# A nanobody against a Methanococcoides DUF1801 protein

The target is a DUF1801 domain-containing protein from Methanococcoides.

Target sequence: MEDEKQNIFNGLRFILSSYVPPLSVKIDESRRYDIYGTKPVQIGRTKKKDMFFAFIIIQKYHVGFYFSPIYTHKDRFDDATEELLHLLKGKSCFHIKRFNAAVFEDIRQLMDKGIKIYEEEGWV

Starting nanobody (VHH), numbered sequentially along the chain: EVQLVESGGGLVQAGGSLRLFCAASGFTVSDYDLAWLRQAPGKRREWVALILSTDLIAYADSVKDRFTISRDNAKNTVSLQMNSLKPEDTAIYFCARPGVNENTLWGQGTQVTVSS

The two are predicted to dock like this:
């Protein structure tokens, strides 16, 4: 299972890395990969240097894909498939247990929509 | 010096085939994950196919059943066999080795043009 989690992680890391640029990498390790927007953000009174976009992490029983746009703009994701929604645990984390090209394509489509949302917000 | 060099691009009619090659120098292709990506005019670069160092392979839906990625360890190359080509496959094709901290190693790209 560790070998399969590493294969899942490596495949997902490759997919996420194709969105750099315009995103930027903050953590890039064998078991964790974090990507962020590049522009300053103001949310209410809070100012941030940049906005978190996504990260992937190898966990005990799965690879976690944490995806900020599905939390920040939930109504933009009403068309998600039942299979994709089944992977979603909590507000923004997908639990991935198998190396699966269909799941990778679903995540690529999430990434395309998420990057468009961040472009519209001026966060990249 | 570490390099990737793509070749095999060209003009082909719809329904035709091309084979792209990616020659690696300075590292052994079987030790790394490698991929093909493409960029059409006015579009974001998109992944096409990947081959992990463990020999697991994944394809984007748009090319599944038409494209085949493979590795030739003796020649230190990765190739992409492209069959049943469509005008929407027209793009610059890049070979890549994912890297650390935005240090992905890219080839120069090779143009594929599919006429209708």
């Amino acid at each position: 299972m560790e070998d399969e989690k590493q294969n899942i992680f490596n495949g997902l890391r490759f997919i996420l890395s194709s969105y750099v640029p315009p995103l930027s990498v903050k953590i890039d390790e064998s078991r964790r990969y974090d990507i962020y927007g590049t522009k300053p953000v103001q949310i209410g009174r809070t100012k941030k240097k940049d906005m978190f976009f996504a990260f992937i992490i190898i966990q005990k029983y799965h690879v976690g894909f944490y995806f900020s746009p599905i939390y920040t703009h939930k109504d933009r994701f009403d068309d998600a498939t039942e299979e994709l929604l089944h992977l979603l645990k909590g507000k923004s984390c997908f639990h991935i247990k198998r190396f699966n090209a269909a799941v990778f394509e679903d995540i690529r489509q999430l990434m395309d929509k998420g990057i468009k949302i961040y472009e519209e917000e001026g966060w990249v | 010096e570490v390099q990737l060099v793509e070749s095999g691009g060209g003009l082909v009619q719809a329904g035709g085939s091309l084979r792209l090659f990616c020659a690696a120098s300075g590292f052994t292709v079987s030790d790394y994950d490698l991929a093909w990506l493409r960029q059409a005019p006015g579009k974001r670069r998109e992944w096409v196919a990947l081959i992990l160092s463990t020999d697991l392979i994944a394809y984007a839906d748009s090319v599944k059943d038409r494209f085949t990625i493979s590795r030739d360890n003796a020649k230190n190359t990765v190739s992409l066999q492209m069959n049943s080509l469509k005008p929407e496959d027209t793009a610059i094709y890049f070979c890549a080795r994912p890297g650390v901290n935005e240090n992905t190693l890219w080839g120069q790209g090779t143009q594929v043009t599919v006429s209708s």

Every structure and binding outcome described here is a computational prediction, not a measurement.

## The CDR loops around target Asn7 and Phe14

The mutation p.Leu56Phe is expected to weaken binding. In the starting nanobody, our working design, Leu56 of CDR2 rests against target Asn7 and Phe99. With phenylalanine there, the complex cannot be modelled reliably. A rigid ring may fit this spot poorly, and leucine stays.

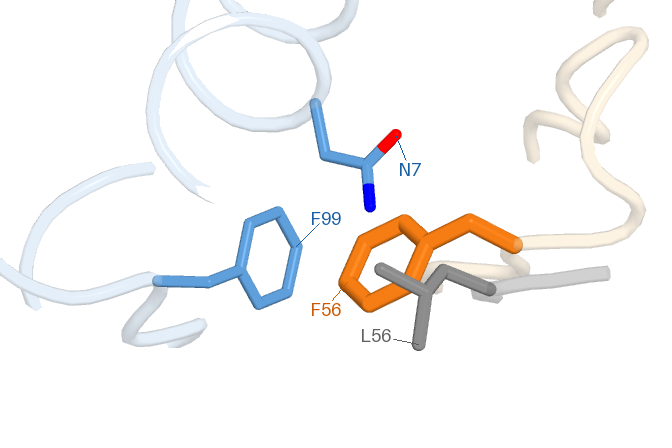
Close-up of p.Leu56Phe with target Asn7 and Phe99, showing the old side chain in gray, the new one in orange and target residues in blue. Dashes in these pictures mark polar contacts in a single prediction; the text follows the consensus of the predictions, so the two can differ.

Next comes p.Ala35Ser/p.Leu52Ser/p.Ile57Thr/p.Gly99Asp, predicted to bind about as strongly as the working design. The binder's Ser35 still meets target Phe14, its Ser52 still meets target Asn7 and Phe99, and its Thr57 remains peripheral. Binder position 99 loses its backbone hydrogen bond to target Arg13, while framework Arg44 trades its salt bridge with target Glu119 for one with target Asp112. Gains and losses may cancel, and nothing is carried forward.

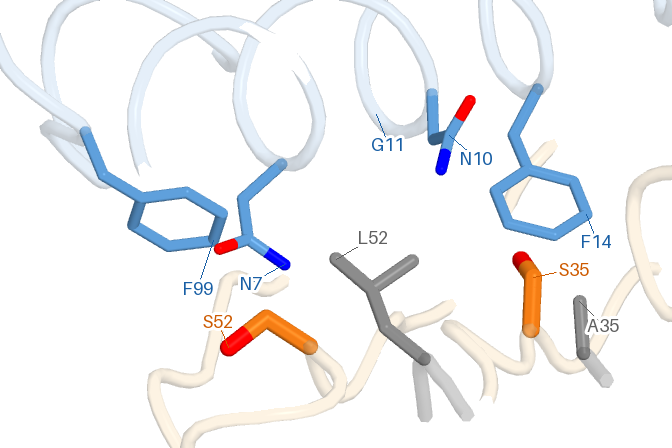
Close-up of p.Leu52Ser and p.Ala35Ser with target Asn7, Phe14 and Phe99.

The p.Pro98Gln mutant probably binds far more strongly, according to the prediction. Pro98 in CDR3 contacts only target Phe14. Glutamine keeps that contact, lies along target Arg13, and hydrogen-bonds to both that arginine and the backbone of target Asn10. Its amide can donate and accept hydrogen bonds, which proline's side chain cannot, and this likely explains the gain. Gln98 joins the working design.

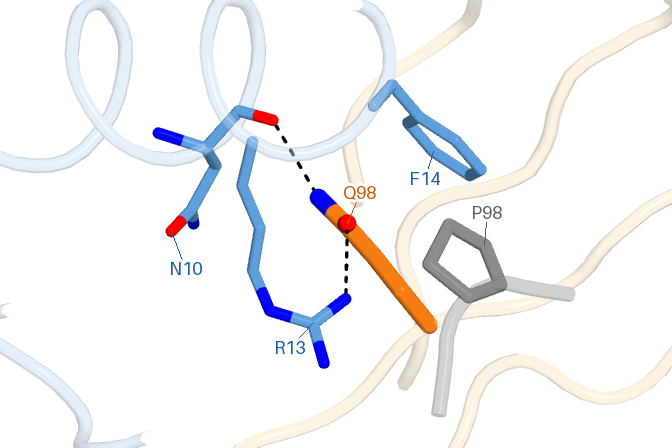
Close-up of p.Pro98Gln with target Asn10, Arg13 and Phe14.

In our computational screen, p.Thr54Ser is predicted to leave binding essentially unchanged. Serine preserves this CDR2 residue's hydrogen bond to target Asn7 but gives up threonine's packing against it. The methyl group appears dispensable, though the working design keeps Thr54.

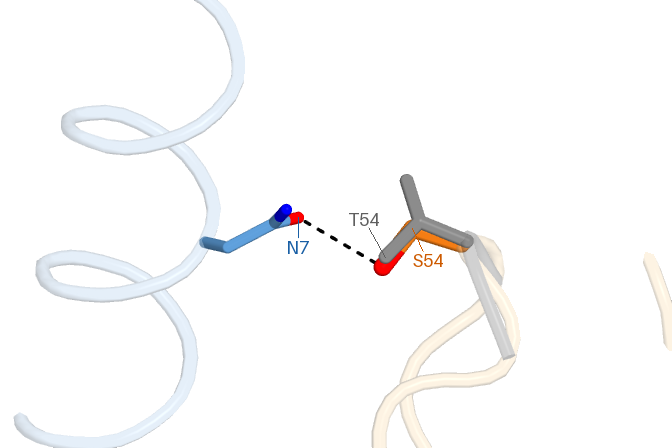
Close-up of p.Thr54Ser with target Asn7.

In silico, the affinity of p.Leu34Ile/p.Leu52Met/p.Ala58Glu/p.Arg97Lys falls far below that of the working design. Binder positions 34 and 97 only graze target Phe14, before and after, and Met52 adds a contact with target Asn10. In CDR2, Ala58 sits against target Phe99 and Phe104, whereas Glu58 touches target Phe99 and Ala101. A carboxylate on this hydrophobic patch is a plausible liability, but no mutation is isolated. All are dropped.

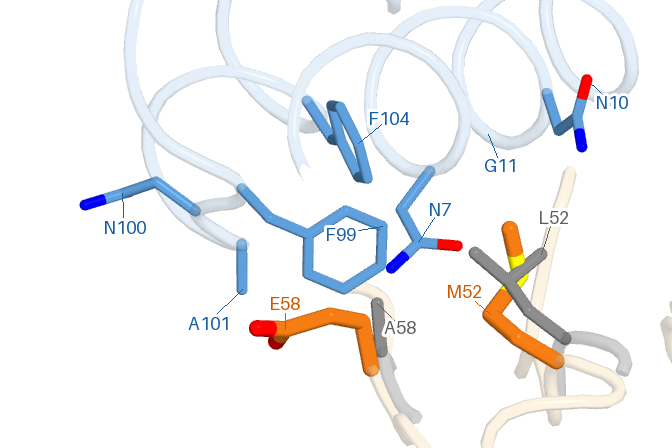
Close-up of p.Leu52Met and p.Ala58Glu with target Asn10, Phe99, Ala101 and Phe104.

Relative to the working design, p.Leu34Phe seems to leave predicted complex formation unaffected. Either side chain at this CDR1 position makes only glancing contact with target Phe14, so the ring adds little. Leu34 remains.

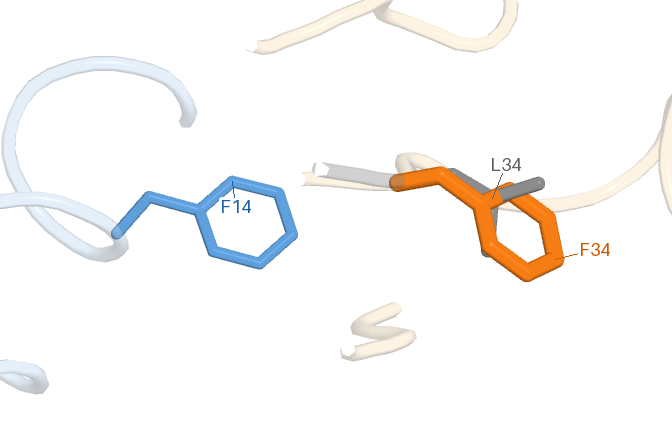
Close-up of p.Leu34Phe with target Phe14.

The combination p.Leu34Phe/p.Ala58Leu/p.Gln98Tyr/p.Val100Ser is expected to weaken binding severely, and is discarded. No dependable model of the complex emerges. Since Phe34 is tolerated alone, suspicion falls on the other binder changes: the loss of Gln98's hydrogen bonds, a bulkier residue 58 against the target's phenylalanines, or the removal of Val100 from beside target Ser30.

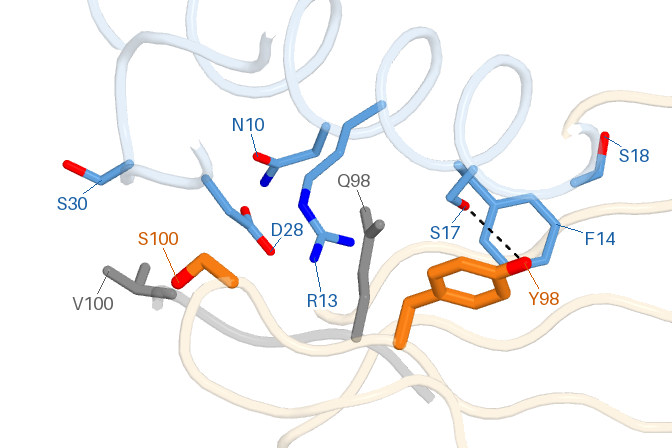
Close-up of p.Gln98Tyr and p.Val100Ser with target Asn10, Arg13, Phe14 and Ser30.

We then evaluate p.Asp33Tyr/p.Thr54Asp/p.Gln98Pro/p.Asn101Ser, which is predicted to bind much more weakly than the working design. Its placement on the target is uncertain. Returning to Pro98 undoes the earlier gain, and the mutant also replaces Asp33 of CDR1, which hydrogen-bonds to target Asn10 and touches target Phe14. Their shares of the loss are unknown, and the set is dropped.

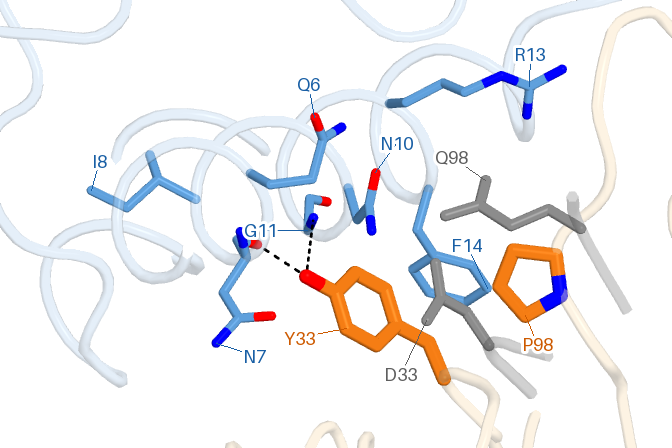
Close-up of p.Asp33Tyr and p.Gln98Pro with target Asn10, Arg13 and Phe14.

The p.Asp33Tyr/p.Leu50Lys/p.Ile57Leu/p.Glu102Asp mutant probably binds far less strongly, by prediction, and is not kept. It too lacks a reliable bound model. Tyrosine may crowd binder position 33, and lysine brings a charge where the binder's Leu50 lies against target Phe14. Either could hurt, but neither is tested alone.

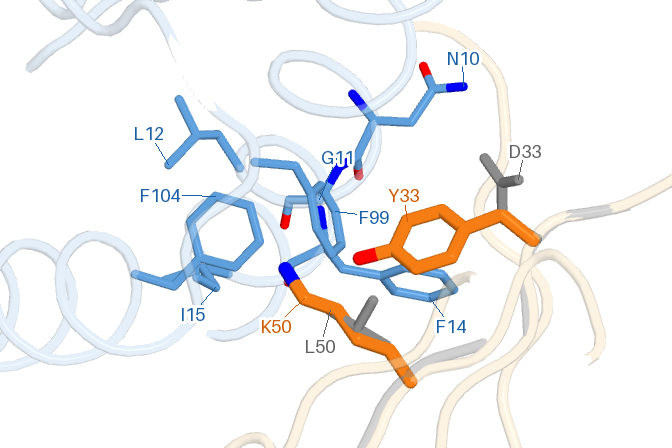
Close-up of p.Asp33Tyr and p.Leu50Lys, laid onto the earlier design's pose, with target Asn10, Phe14 and Phe99.

In the screen, p.Gln98Glu is predicted to weaken binding. Glutamate forms a salt bridge with target Arg13 and a hydrogen bond to target Ser17, but loses the bond to the backbone of target Asn10. The binder's Leu50 also leaves target Phe14. A carboxylate cannot donate a hydrogen bond to a backbone carbonyl as an amide can, and the new charge pair apparently does not compensate. Gln98 stays.

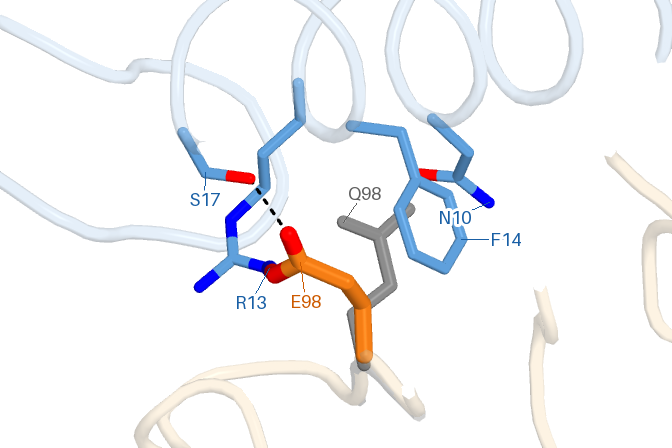
Close-up of p.Gln98Glu with target Asn10, Arg13, Phe14 and Ser17.

## CDR2 and the target surface from Asn7 to Ala101

The computed affinity of p.Tyr59Asn is on par with that of the working design. Both residues merely brush target Ala101, so the aromatic ring at this CDR2 position seems to contribute little. The mutation is not adopted.

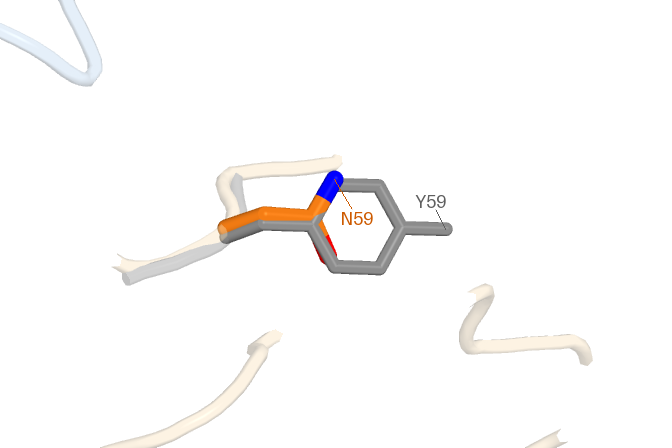
Close-up of p.Tyr59Asn, with no target residue near enough to be drawn.

Compared with the working design, p.Thr54Asn appears neither to favor nor to disfavor the modelled complex. Like serine, asparagine keeps the hydrogen bond to target Asn7 without threonine's packing. Several small, neutral polar residues evidently serve here, and Thr54 remains.

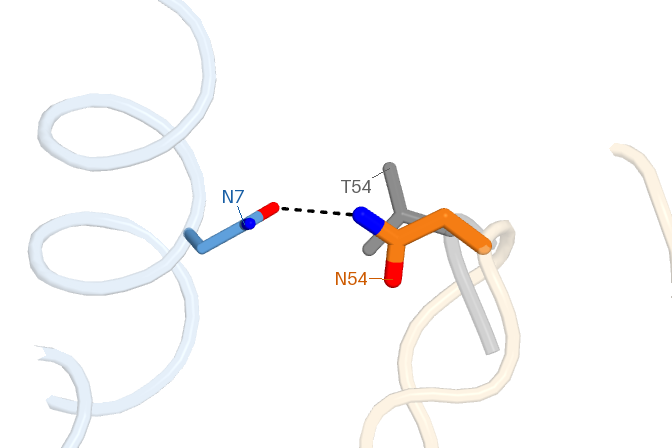
Close-up of p.Thr54Asn with target Asn7.

The mutation p.Tyr59Leu is expected to leave binding as is. Leucine hardly reaches target Ala101 either, and a new contact between binder Leu50 and target Phe104 brings no evident benefit. Position 59 thus tolerates aromatic, polar and aliphatic residues, and keeps its tyrosine.

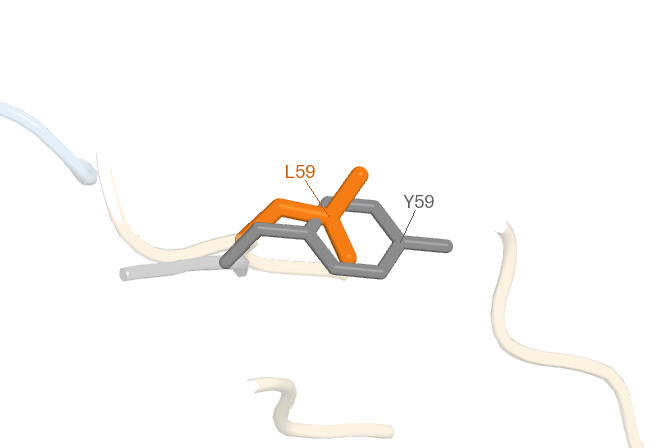
Close-up of p.Tyr59Leu, with no target residue within drawing range.

Next is p.Leu56Lys, predicted to bind more strongly than the working design. Lysine touches the same target residues as leucine, Asn7 and Phe99, so the contacts do not explain the gain. Its flexible chain may settle where phenylalanine's ring could not, leaving the charged tip in water. Target Glu4 is nearby, though no salt bridge is seen. Lys56 is carried forward.

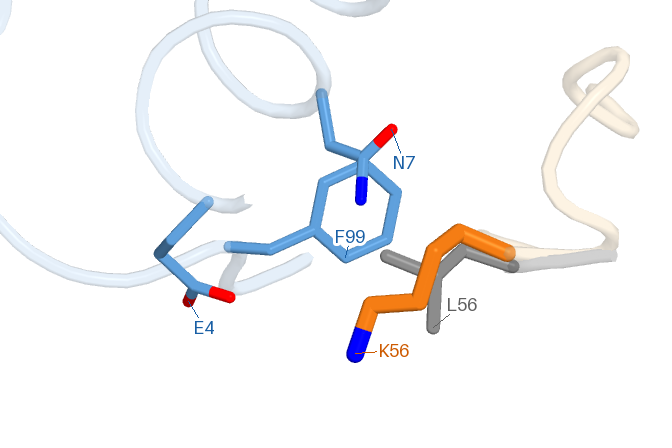
Close-up of p.Leu56Lys with target Glu4, Asn7 and Phe99.

## CDR1 and CDR3 along the target's Phe14 helix

The p.Asp33Glu mutant probably binds far less strongly, the modelling suggests. Glutamate touches target Asn10 and Phe14 but lacks aspartate's hydrogen bond to Asn10. The binder's Gln98 also loses its packing against target Arg13 and the bonds it makes in the working design to the backbone of target Asn10 and Phe14. One extra methylene seems enough to disturb this neighboring network, so Asp33 stays.

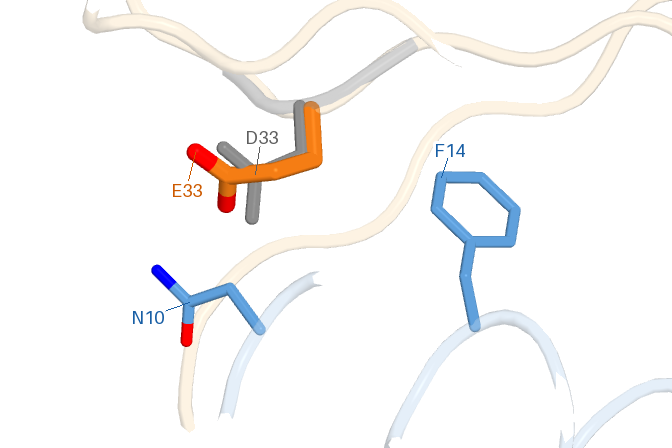
Close-up of p.Asp33Glu with target Asn10 and Phe14.

Our screen predicts that p.Asn101Gly leaves binding about the same. Asn101 in CDR3 scarcely meets target Asp28, whereas glycine bonds to that strand residue through its own backbone. Greater loop flexibility may offset the new hydrogen bond. The working design is unchanged.

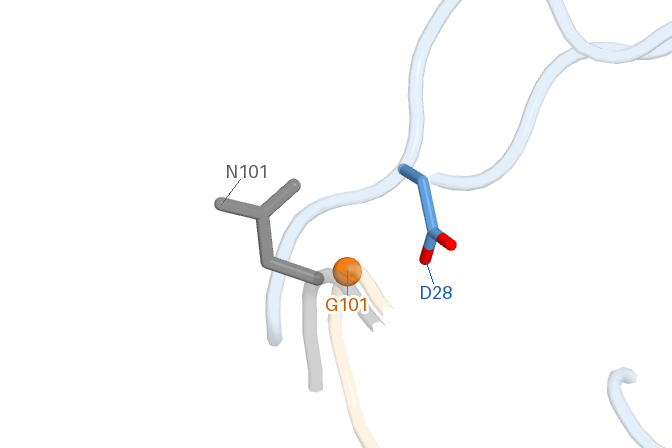
Close-up of p.Asn101Gly with target Asp28.

In silico, the affinity of p.Thr104Leu declines relative to the working design. Thr104 in CDR3 only skims target Arg13 and Ser17, while leucine presses against target Phe14 and Ser17. However, binder Leu50 loses contact with that phenylalanine, and binder Gln98 loses its bond to the same residue's backbone. In this setting the added packing may cost more than it gives, and it is not kept.

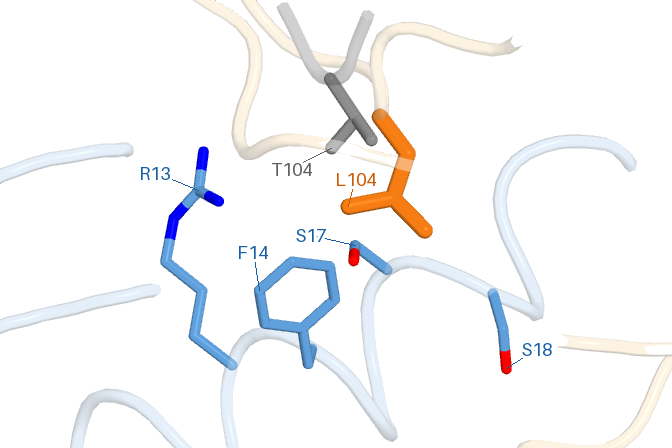
Close-up of p.Thr104Leu with target Arg13, Phe14, Ser17 and Ser18.

Against the working design, p.Asp33Trp/p.Leu34Ile/p.Ala35Val/p.Ile57Val seems to strongly disfavor the predicted complex, and is set aside. No trustworthy binding arrangement is found. Binder residues 33 and 35 both face target Phe14, and both grow larger. Crowding would fit the other results at position 33, though the cause is not isolated.

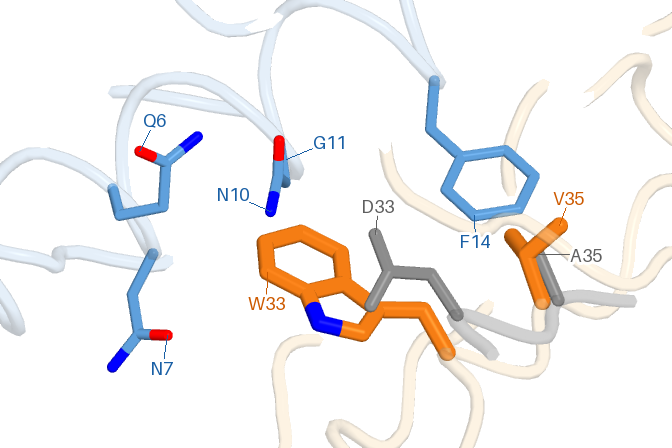
Close-up of p.Asp33Trp and p.Ala35Val with target Asn10, Gly11 and Phe14.

The combination p.Thr54Ser/p.Gly99Ala/p.Asn101Gly/p.Thr104Leu is expected to improve binding. The binder's Ser54 keeps the hydrogen bond to target Asn7. In CDR3, the backbone of Ala99 bonds to target Arg13, and those of Gly101 and Glu102 bond to target Asp28. Leu104 covers target Phe14, Ser17 and Ser18. Binder Leu50 again loses its contact, but this time Gln98 keeps its bond to the backbone of target Phe14.

Individually, Ser54 and Gly101 are predicted to be neutral and Leu104 harmful, while Ala99 is never tried alone. The mutations may cooperate to settle CDR3, but none can take the credit. All enter the working design.

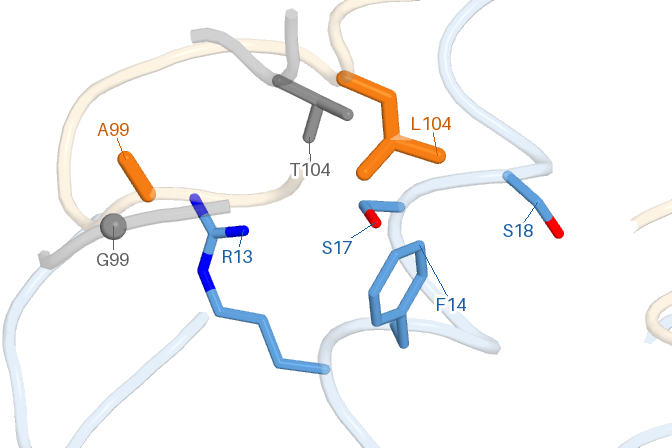
Close-up of p.Thr104Leu and p.Gly99Ala with target Arg13, Phe14, Ser17 and Ser18.

## The whole interface

The best design overall is p.Thr54Ser/p.Leu56Lys/p.Pro98Gln/p.Gly99Ala/p.Asn101Gly/p.Thr104Leu. It is predicted to bind far better than the starting nanobody, and its interface is modelled with confidence.

Final sequence: EVQLVESGGGLVQAGGSLRLFCAASGFTVSDYDLAWLRQAPGKRREWVALILSSDKIAYADSVKDRFTISRDNAKNTVSLQMNSLKPEDTAIYFCARQAVGENLLWGQGTQVTVSS

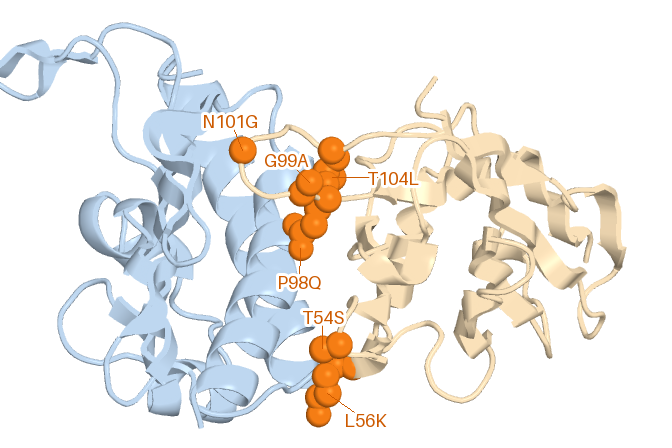
The whole final complex, with the target in pale blue, the binder in pale orange and side chains that differ from the start as orange spheres.

The predictions favor a binder centered on target Asn10, Arg13 and Phe14. Binder position 98 is best served by glutamine, whose neutral amide bonds to both the arginine and the helix backbone. Binder Asp33, Ala35 and Ala96 present short side chains to target Phe14. The CDR3 backbone engages target Arg13 and Asp28, and leucine at binder position 104 is favored only together with its accompanying mutations.

In CDR2, the models favor a small hydrogen-bonding residue at 54, facing target Asn7, and lysine at 56. They retain Ala58 against target Phe99 and Phe104, while binder positions 34 and 59 appear permissive. The framework contacts, never mutated here, include Trp47 against target Ile15, Phe104 and Arg108, and Arg44 paired with target Glu119.

The predictions argue against lengthening binder residue 33, putting phenylalanine at 56, or replacing Gln98 with proline or glutamate. More tentatively, because the evidence comes from combined mutations, they disfavor charges at binder positions 50 and 58. Above all, they favor added contacts that leave the hydrogen bonds of Gln98 intact.